The binder covered a mixed surface on the molybdopterin synthase sulfur carrier subunit of a Rhodospirillaceae bacterium: a face of β-strands with hydrophobic and charged side chains, the start of a nearby helix, and the C-terminal tail. The binder, an 85-residue minibinder, met this surface mainly with its own strands. All structures and outcomes described here are model predictions, not experimental results.

Target sequence: MIKPKVRVVLANSLSRQYTGGKTDFEIEATRVRDILKALQGMFPGIREHLEEETAVSIDGMIYDDAYLQEVTASAEVFFIPKLDAG

Starting binder sequence: GEKELEKEVEKIVLPELEKEEPKLKDKKESLIRIGFTLRFKGNTYRVNVKALSIKSKGKLRFFVNVKVEDSKGKTITFKFFVILN

Structure prediction before any mutation:
């Protein structure tokens, strides 16, 4: 069974620290947890940081806790640092 | 209510982000801070905004966090997303 491919983009703080500068990925996933698992397999240590320090944007909706959130093939998923506005 | 205040804040913030676009269009990622005072329905609010812009597929995406504080120190926070050319 082939899961849909989802575009994943990491903010610079993540890419500098974990991926050697790569920001854009295409990952087979139906939920955010699949993305987390795939990224952890490629970059040990990244999953804990993604879960604790980032928010996830899926097609413009921003989630602070997106673990079980579903994703689709046309989705654009961003992992961004949690922003404190003041 | 609260949804009306959020929309009023968005109306002010969006043009401010558009003013920043020319400076940001050649950067992969930028952090933007905006602060202002808003009077709405007889109340005065302090508004603080932190937005992250990320360029993807040739367009700037803004991930915007807002904190609104009334004169009594009560706060609300909300988030919104916008794509600019």
């Amino acid at each position: 069974m082939i899961k849909p491919k989802v575009r994943v983009v990491l903010a610079n703080s993540l890419s500098r620290q974990y991926t050697g500068g790569k920001t854009d990925f295409e990952i087979e996933a139906t939920r955010v947890r699949d993305i987390l698992k795939a990224l952890q397999g490629m970059f040990p240590g990244i999953r804990e940081h993604l879960e604790e320090e980032t928010a996830v944007s899926i097609d413009g909706m921003i989630y602070d806790d997106a673990y079980l959130q579903e994703v689709t093939a046309s989705a654009e998923v961003f992992f961004i640092p949690k922003l404190d506005a003041g | 209510g609260e949804k009306e205040l959020e929309k009023e804040v968005e109306k002010i913030v969006l043009p401010e982000l558009e003013k920043e676009e020319p400076k940001l269009k050649d950067k992969k990622e930028s952090l933007i801070r905006i602060g202002f005072t808003l009077r709405f329905k007889g109340n005065t609010y302090r508004v603080n905004v932190k937005a992250l812009s990320i360029k993807s597929k040739g367009k700037l995406r803004f991930f915007v966090n807002v904190k609104v504080e009334d004169s009594k120190g009560k706060t609300i926070t909300f988030k919104f997303f916008v794509i600019l050319n």

Each variant was made from the incumbent, the best design at that point, and compared with it. Mutations always refer to the binder.

## Variant 1: F63→Q and K79→W

F63, on the binder's third strand, rested against target S57, I62, F78 and I80. K79, on the fourth, touched target I62 and formed a salt bridge with D64. F63→Q and K79→W were evaluated together, and the predicted effect on binding was strongly unfavorable.

No reliable bound structure emerged, and the starting design remained the incumbent. A polar amide was probably a poor match for the largely hydrophobic patch, although the bulky tryptophan may also have contributed.

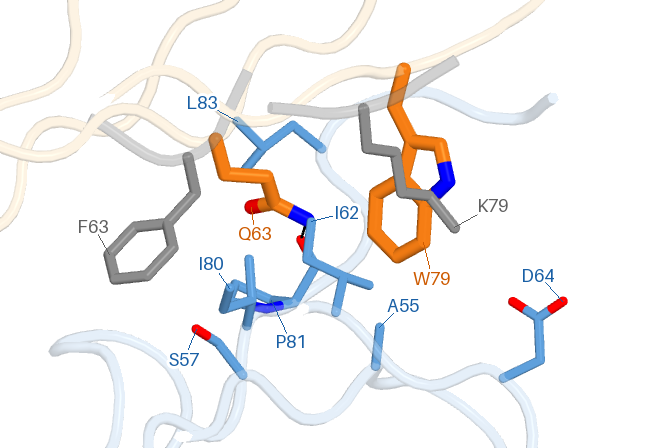
F63→Q and K79→W near target S57, I62, D64 and I80, with old side chains in gray, new ones in orange and target residues in blue. Here and below, any dashes link polar atoms that lie close in one sampled model; only those that persist from model to model count as bonds in the text.

## Variant 2: V49→M and F63→Y

V49, on the second strand, only grazed target A85, while F63 sat on the patch around target F78 and I80. Taken as a pair, V49→M and F63→Y appeared in the model to disfavor binding heavily.

The binder could not be placed with confidence, and both mutations were dropped. Tyrosine adds a hydroxyl that may have been costly to bury, but its effect could not be separated from that of the methionine.

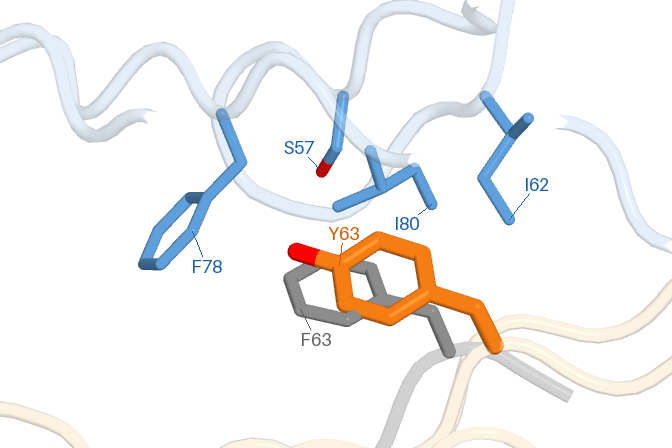
F63→Y beside target S57, I62, F78 and I80.

## Variant 3: K79→H

K79 lay along target I62 and paired its charge with D64. The K79→H substitution enhanced predicted affinity for the target and gave a new incumbent.

H79 kept the I62 contact without the salt bridge. Elsewhere, binder L52 reached target L83, I54 reached A11, and N65 hydrogen-bonded to the backbone of A85, while F63 lost touch with I62. The salt bridge was evidently dispensable, and the compact ring may have let the sheet settle better against the target.

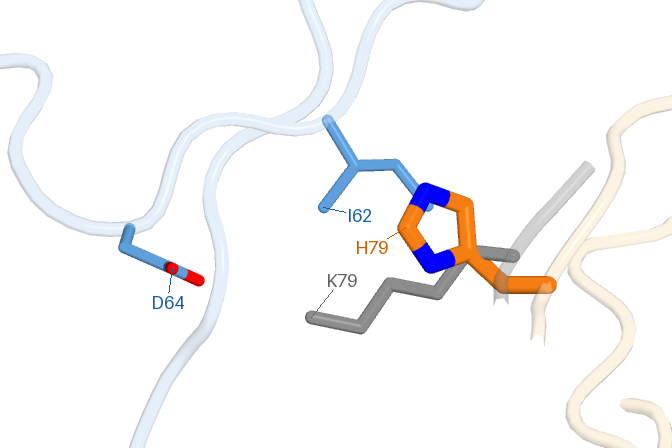
K79→H beside target I62 and D64.

## Variant 4: E29→F and N48→E

E29, on the first strand, touched target A11 and N12 and hydrogen-bonded to the N12 backbone. N48, on the second, leaned on target A85. The likely effect of E29→F with N48→E was much weaker predicted binding.

The model found no convincing complex, and the pair was discarded. Phenylalanine cannot accept a side-chain hydrogen bond from the start of the target's helix, and E48 would have brought negative charge toward the tail carrying D84. Either could have been responsible.

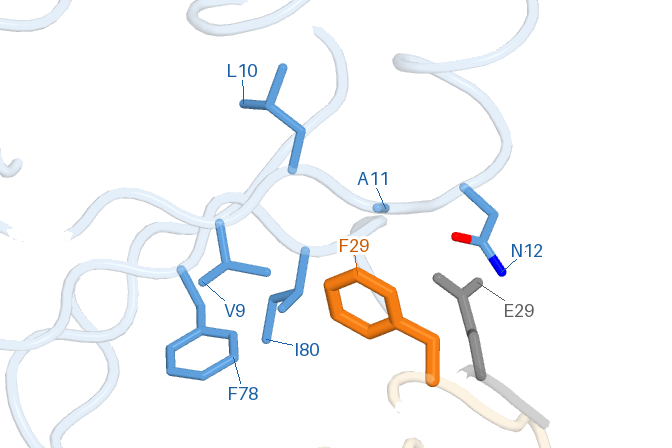
E29→F near target A11, N12, F78 and I80.

## Variant 5: K50→E

K50, on the second strand, ran along target L83, D84 and A85 and hydrogen-bonded to the D84 backbone. With K50→E, binding was expected to decrease sharply relative to the incumbent, which was retained.

E50 made the same local contacts. Farther away, binder E29 exchanged its contacts with target N12 for a salt bridge with R16, and S56 lost its hydrogen bond to target E76. Repulsion between the new carboxylate and D84 was a plausible cause, even though the local fit looked intact.

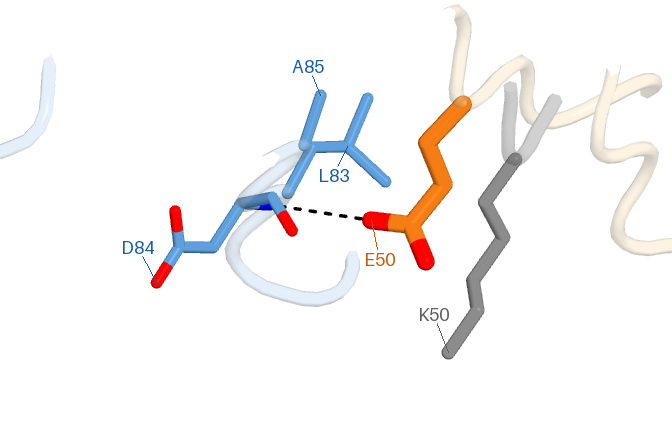
K50→E beside target L83, D84 and A85.

## Variant 6: K50→E and F81→I

K50 again started against the target's tail, and F81, on the fourth strand, touched target G60. K50→E and F81→I were assessed jointly for binding, and the computed call was strongly unfavorable.

E50 kept its tail contacts, and I81 touched target I62 as well as G60. Binder K67 gained contact with target A85, while N65 lost its hydrogen bond there. Neither mutation was kept. Since K50→E had fared badly alone, it was the likelier cause, and the isoleucine did not rescue it.

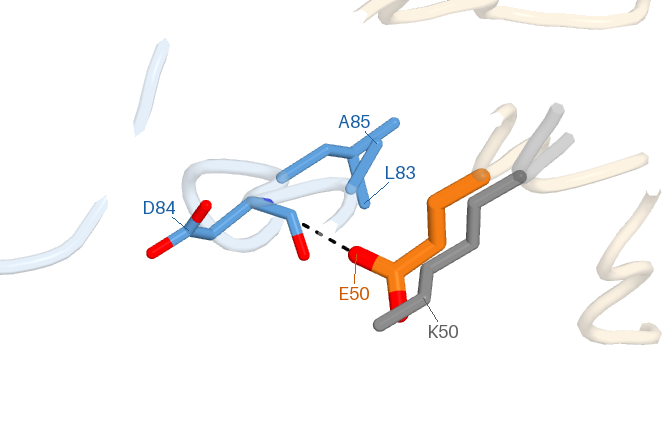
K50→E with target L83, D84 and A85.

## Variant 7: N48→R and R61→Y

N48 touched target A85. R61, on the third strand, formed a salt bridge with target E76 and lay against F78. Together, N48→R and R61→Y appeared to favor binding in the model, and both entered the incumbent.

R48 stayed on A85, while Y61 hydrogen-bonded to E76 and nestled against both E76 and F78. Binder S56 left those two residues and bonded to target D24, and K28 bonded to target T23. Tyrosine plausibly suited a site with an aromatic ring next to a carboxylate, and arginine may have suited the acidic tail. Neither was tested alone.

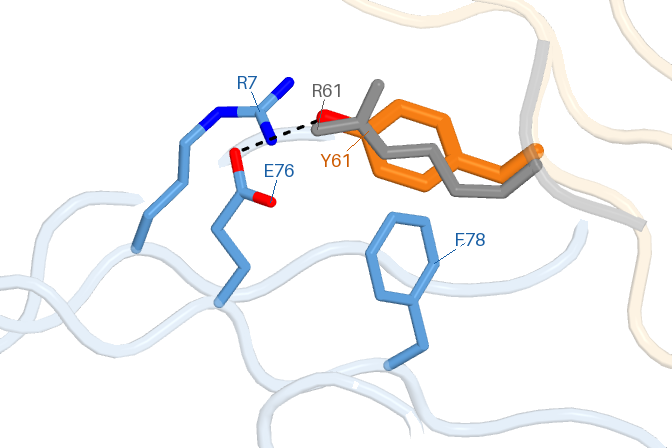
R61→Y near target R7, E76 and F78.

## Variant 8: K57→R

K57, in a binder loop, touched target R7, placing two positive charges close together. The K57→R substitution reduced predicted affinity and was not carried forward.

R57 added a salt bridge with target D24 but remained next to R7. Meanwhile binder E29 lost its hold on target A11 and N12, including the backbone hydrogen bond. That loss may have outweighed the new ion pair, though the contacts did not show why it occurred.

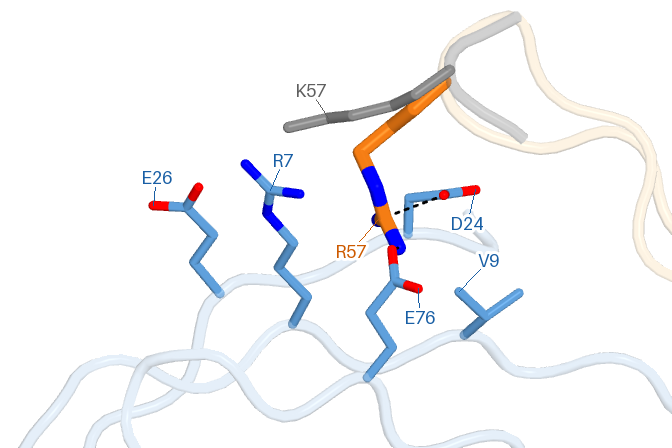
K57→R near target R7, D24 and E76.

## Variant 9: V64→I and F81→Q

V64, on the third strand, had no consistent contact with the target, and F81 rested on target G60. The predicted effect of V64→I with F81→Q was stronger binding, and the variant became the incumbent.

Q81 kept the G60 contact and hydrogen-bonded to target S57, while I64 only brushed target L83. Binder H79 also gained a hydrogen bond to the backbone of target I62. An amide probably suited this polar edge better than a phenyl ring, although a contribution from I64 could not be excluded.

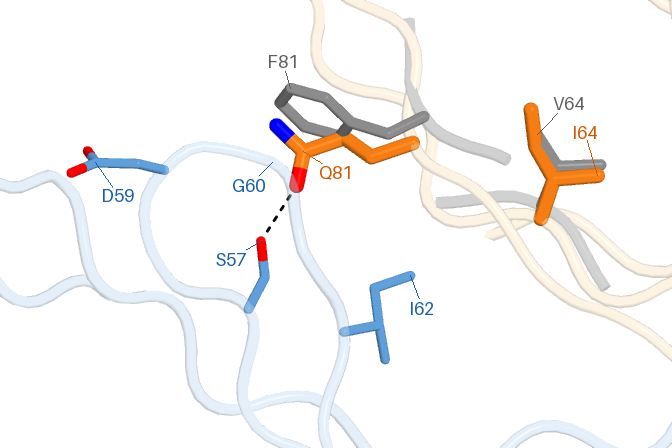
F81→Q and V64→I, shown with target S57, D59, G60 and I62.

## Variant 10: F63→S

In the incumbent, F63 contacted target S57, F78 and I80. Once F63→S was introduced, binding was expected to fall far below that of the incumbent.

No dependable binding arrangement was found, and the phenylalanine stayed. This single mutation isolated the position: a small polar serine presumably left the hydrophobic patch uncovered. The same need for a nonpolar ring would fit the earlier glutamine and tyrosine variants.

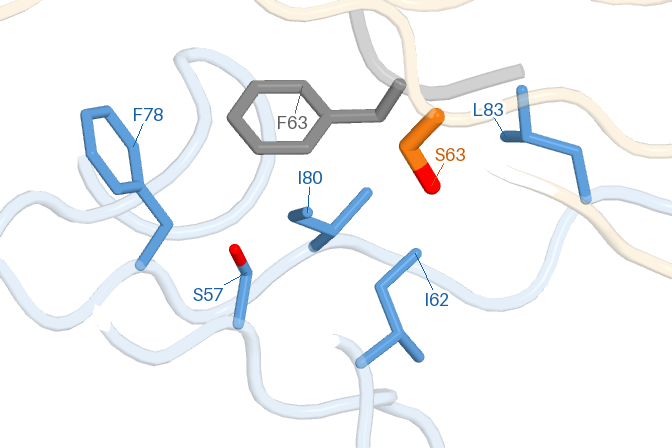
F63→S near target S57, I62, F78 and I80.

## Variant 11: L52→F, T77→R and H79→Y

L52, on the second strand, touched target I80, P81 and L83. T77, on the fourth, had no lasting target contact, and H79 lay on target I62 and bonded to its backbone. L52→F, T77→R and H79→Y were evaluated together, and the predicted call was favorable, so all three were kept.

F52 retained the leucine's contacts and extended to target A11. R77 formed a salt bridge with target D84, and Y79 stayed on I62 while hydrogen-bonding to D64. Binder E29 gained hydrogen bonds to target S13 and F63 regained I62, though K50 lost its bond to the D84 backbone. Fuller hydrophobic coverage and partners for the aspartates could each have helped.

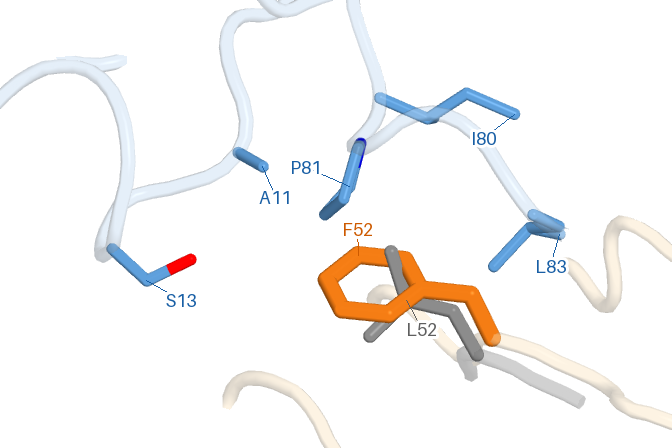
L52→F near target A11, I80, P81 and L83.

## Variant 12: V49→T, F63→Y and Y79→M

V49 grazed target A85, F63 covered target S57, I62, F78 and I80, and Y79 touched I62 and bonded to D64. As a set, V49→T, F63→Y and Y79→M appeared to disfavor modelled binding strongly and were set aside.

Y63 touched the same residues as phenylalanine had. M79 kept I62 but lost the D64 hydrogen bond, and T49 made no stable contact. Binder R48 and K50 both lost target A85, and K50 also lost L83. A buried hydroxyl at 63 was again a suspect, but the missing hydrogen bond and looser tail were also possible causes.

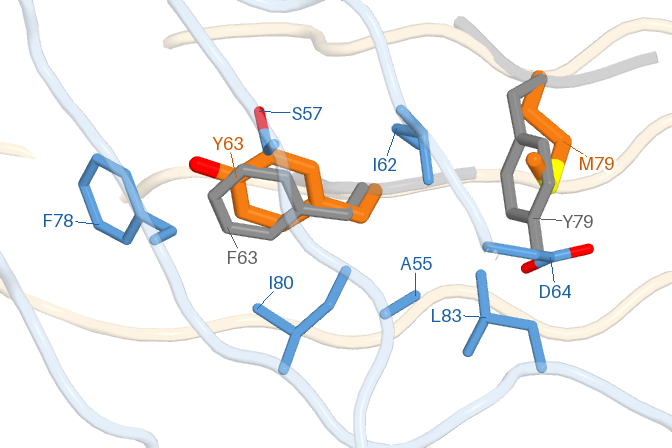
F63→Y and Y79→M near target I62, D64, F78 and I80.

## Variant 13: R48→N, S56→K and R77→F

R48 touched target A85, S56 on the second strand hydrogen-bonded to target R7 and D24, and R77 paired with target D84. The R48→N, S56→K and R77→F substitutions greatly reduced predicted affinity, leaving the incumbent in place.

K56 bonded to target T23 and formed a salt bridge with D24, but gave up R7. F77 touched A85 instead of pairing with D84, and N48 only skimmed A85. Binder N65 and K67 lost their hydrogen bonds to the tail backbone. Removing two arginines probably loosened the acidic tail, although the lysine may have shared the blame.

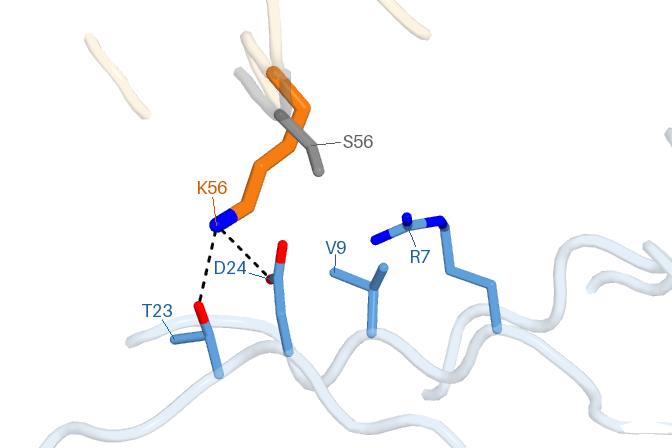
S56→K near target R7, T23 and D24.

## Variant 14: K28→L and Y61→F

K28, in a loop, touched and hydrogen-bonded to target T23. Y61 lay against target E76 and F78 and bonded to E76. The likely effect of K28→L with Y61→F was weaker predicted binding, and neither was kept.

L28 had no persistent target contact, and F61 retained only F78, which binder S56 now also touched. Each mutation removed a hydrogen-bonding group, which probably explained the decline without showing which mattered more.

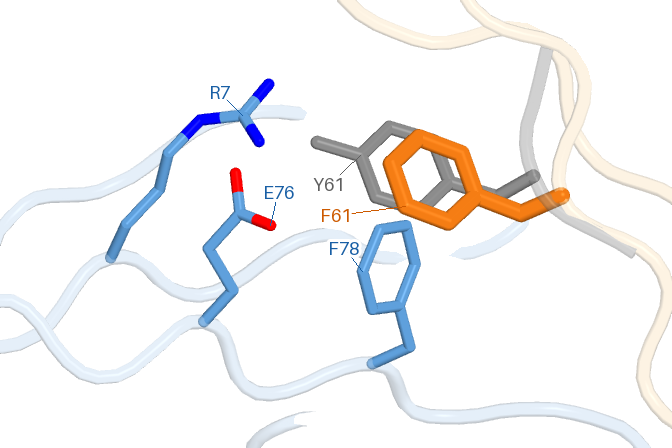
Y61→F near target R7, E76 and F78.

## Variant 15: N65→T

N65, on the third strand, touched target L83 and hydrogen-bonded to the A85 backbone. With N65→T, binding was expected to decrease relative to the incumbent, so the asparagine stayed.

T65 touched A85 but lost both the hydrogen bond and L83. Binder R48 also lost target A85, and K67 lost its contact and backbone bond with target G86. The shorter, branched threonine probably could not reach the backbone as the amide had, leaving the tail less firmly held.

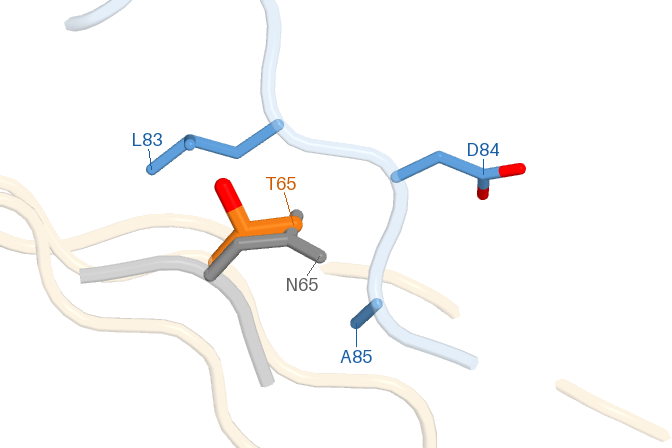
N65→T beside target L83, D84 and A85.

## Variant 16: K50→A and I54→L

K50 lay along target L83, D84 and A85, and I54, on the same strand, touched target A11 and F78. K50→A and I54→L were evaluated as a pair, the computed call on binding was favorable, and both were adopted.

A50 only brushed the tail, and L54 kept F78 but not A11. Binder R33 gained a hydrogen bond to the backbone of target D84, K28 touched target N12, and E29 bonded to the N12 side chain. Y61 lay less closely against target E76. The small alanine may have made room for R33, though neither mutation was isolated. With the glutamate results, this suggested that position 50 needed to avoid negative charge more than it needed lysine.

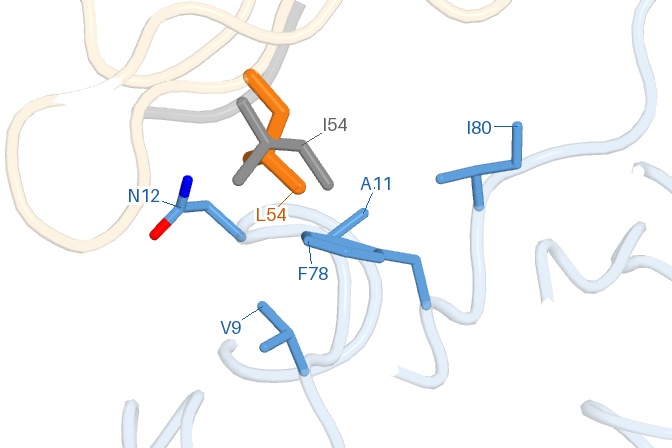
I54→L near target V9, A11, F78 and I80.

## What the predictions favor

Variant 16 was the best design overall, with a confidently modelled interface and far better predicted binding than the start. It carried N48→R, K50→A, L52→F, I54→L, R61→Y, V64→I, T77→R, K79→Y and F81→Q.

Final binder sequence: GEKELEKEVEKIVLPELEKEEPKLKDKKESLIRIGFTLRFKGNTYRVRVAAFSLKSKGKLYFFINVKVEDSKGKTIRFYFQVILN

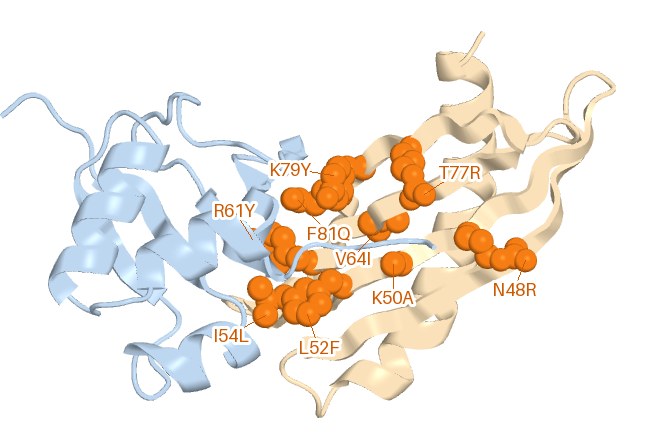
The final complex, with the target in pale blue, the binder in pale orange and side chains that differ from the start as orange spheres.

At the center, the predictions favored nonpolar side chains over target I62, F78, I80, P81 and L83, supplied by binder F63, F52 and L54. The evidence was clearest for F63, since every variant that replaced it fared far worse.

Around the rim, they favored side chains able to hydrogen-bond: binder Y61 to target E76, Y79 to D64, Q81 to S57, S56 to R7, and E29 to N12 and S13. Along the target's tail, they favored N65 bonding to the backbone, positive residues at binder positions 33, 48, 67 and 77, and a small neutral residue at 50. Many of these preferences rested on combined mutations or modelled contacts rather than single tests.

The predictions argued against polar groups at binder position 63, an acid at 50 next to target D84, threonine at 65, arginine at 57 beside target R7, and stripping hydrogen-bonding groups from the rim. An added salt bridge was not enough to improve predicted binding when contacts at the target's helix or tail were lost with it.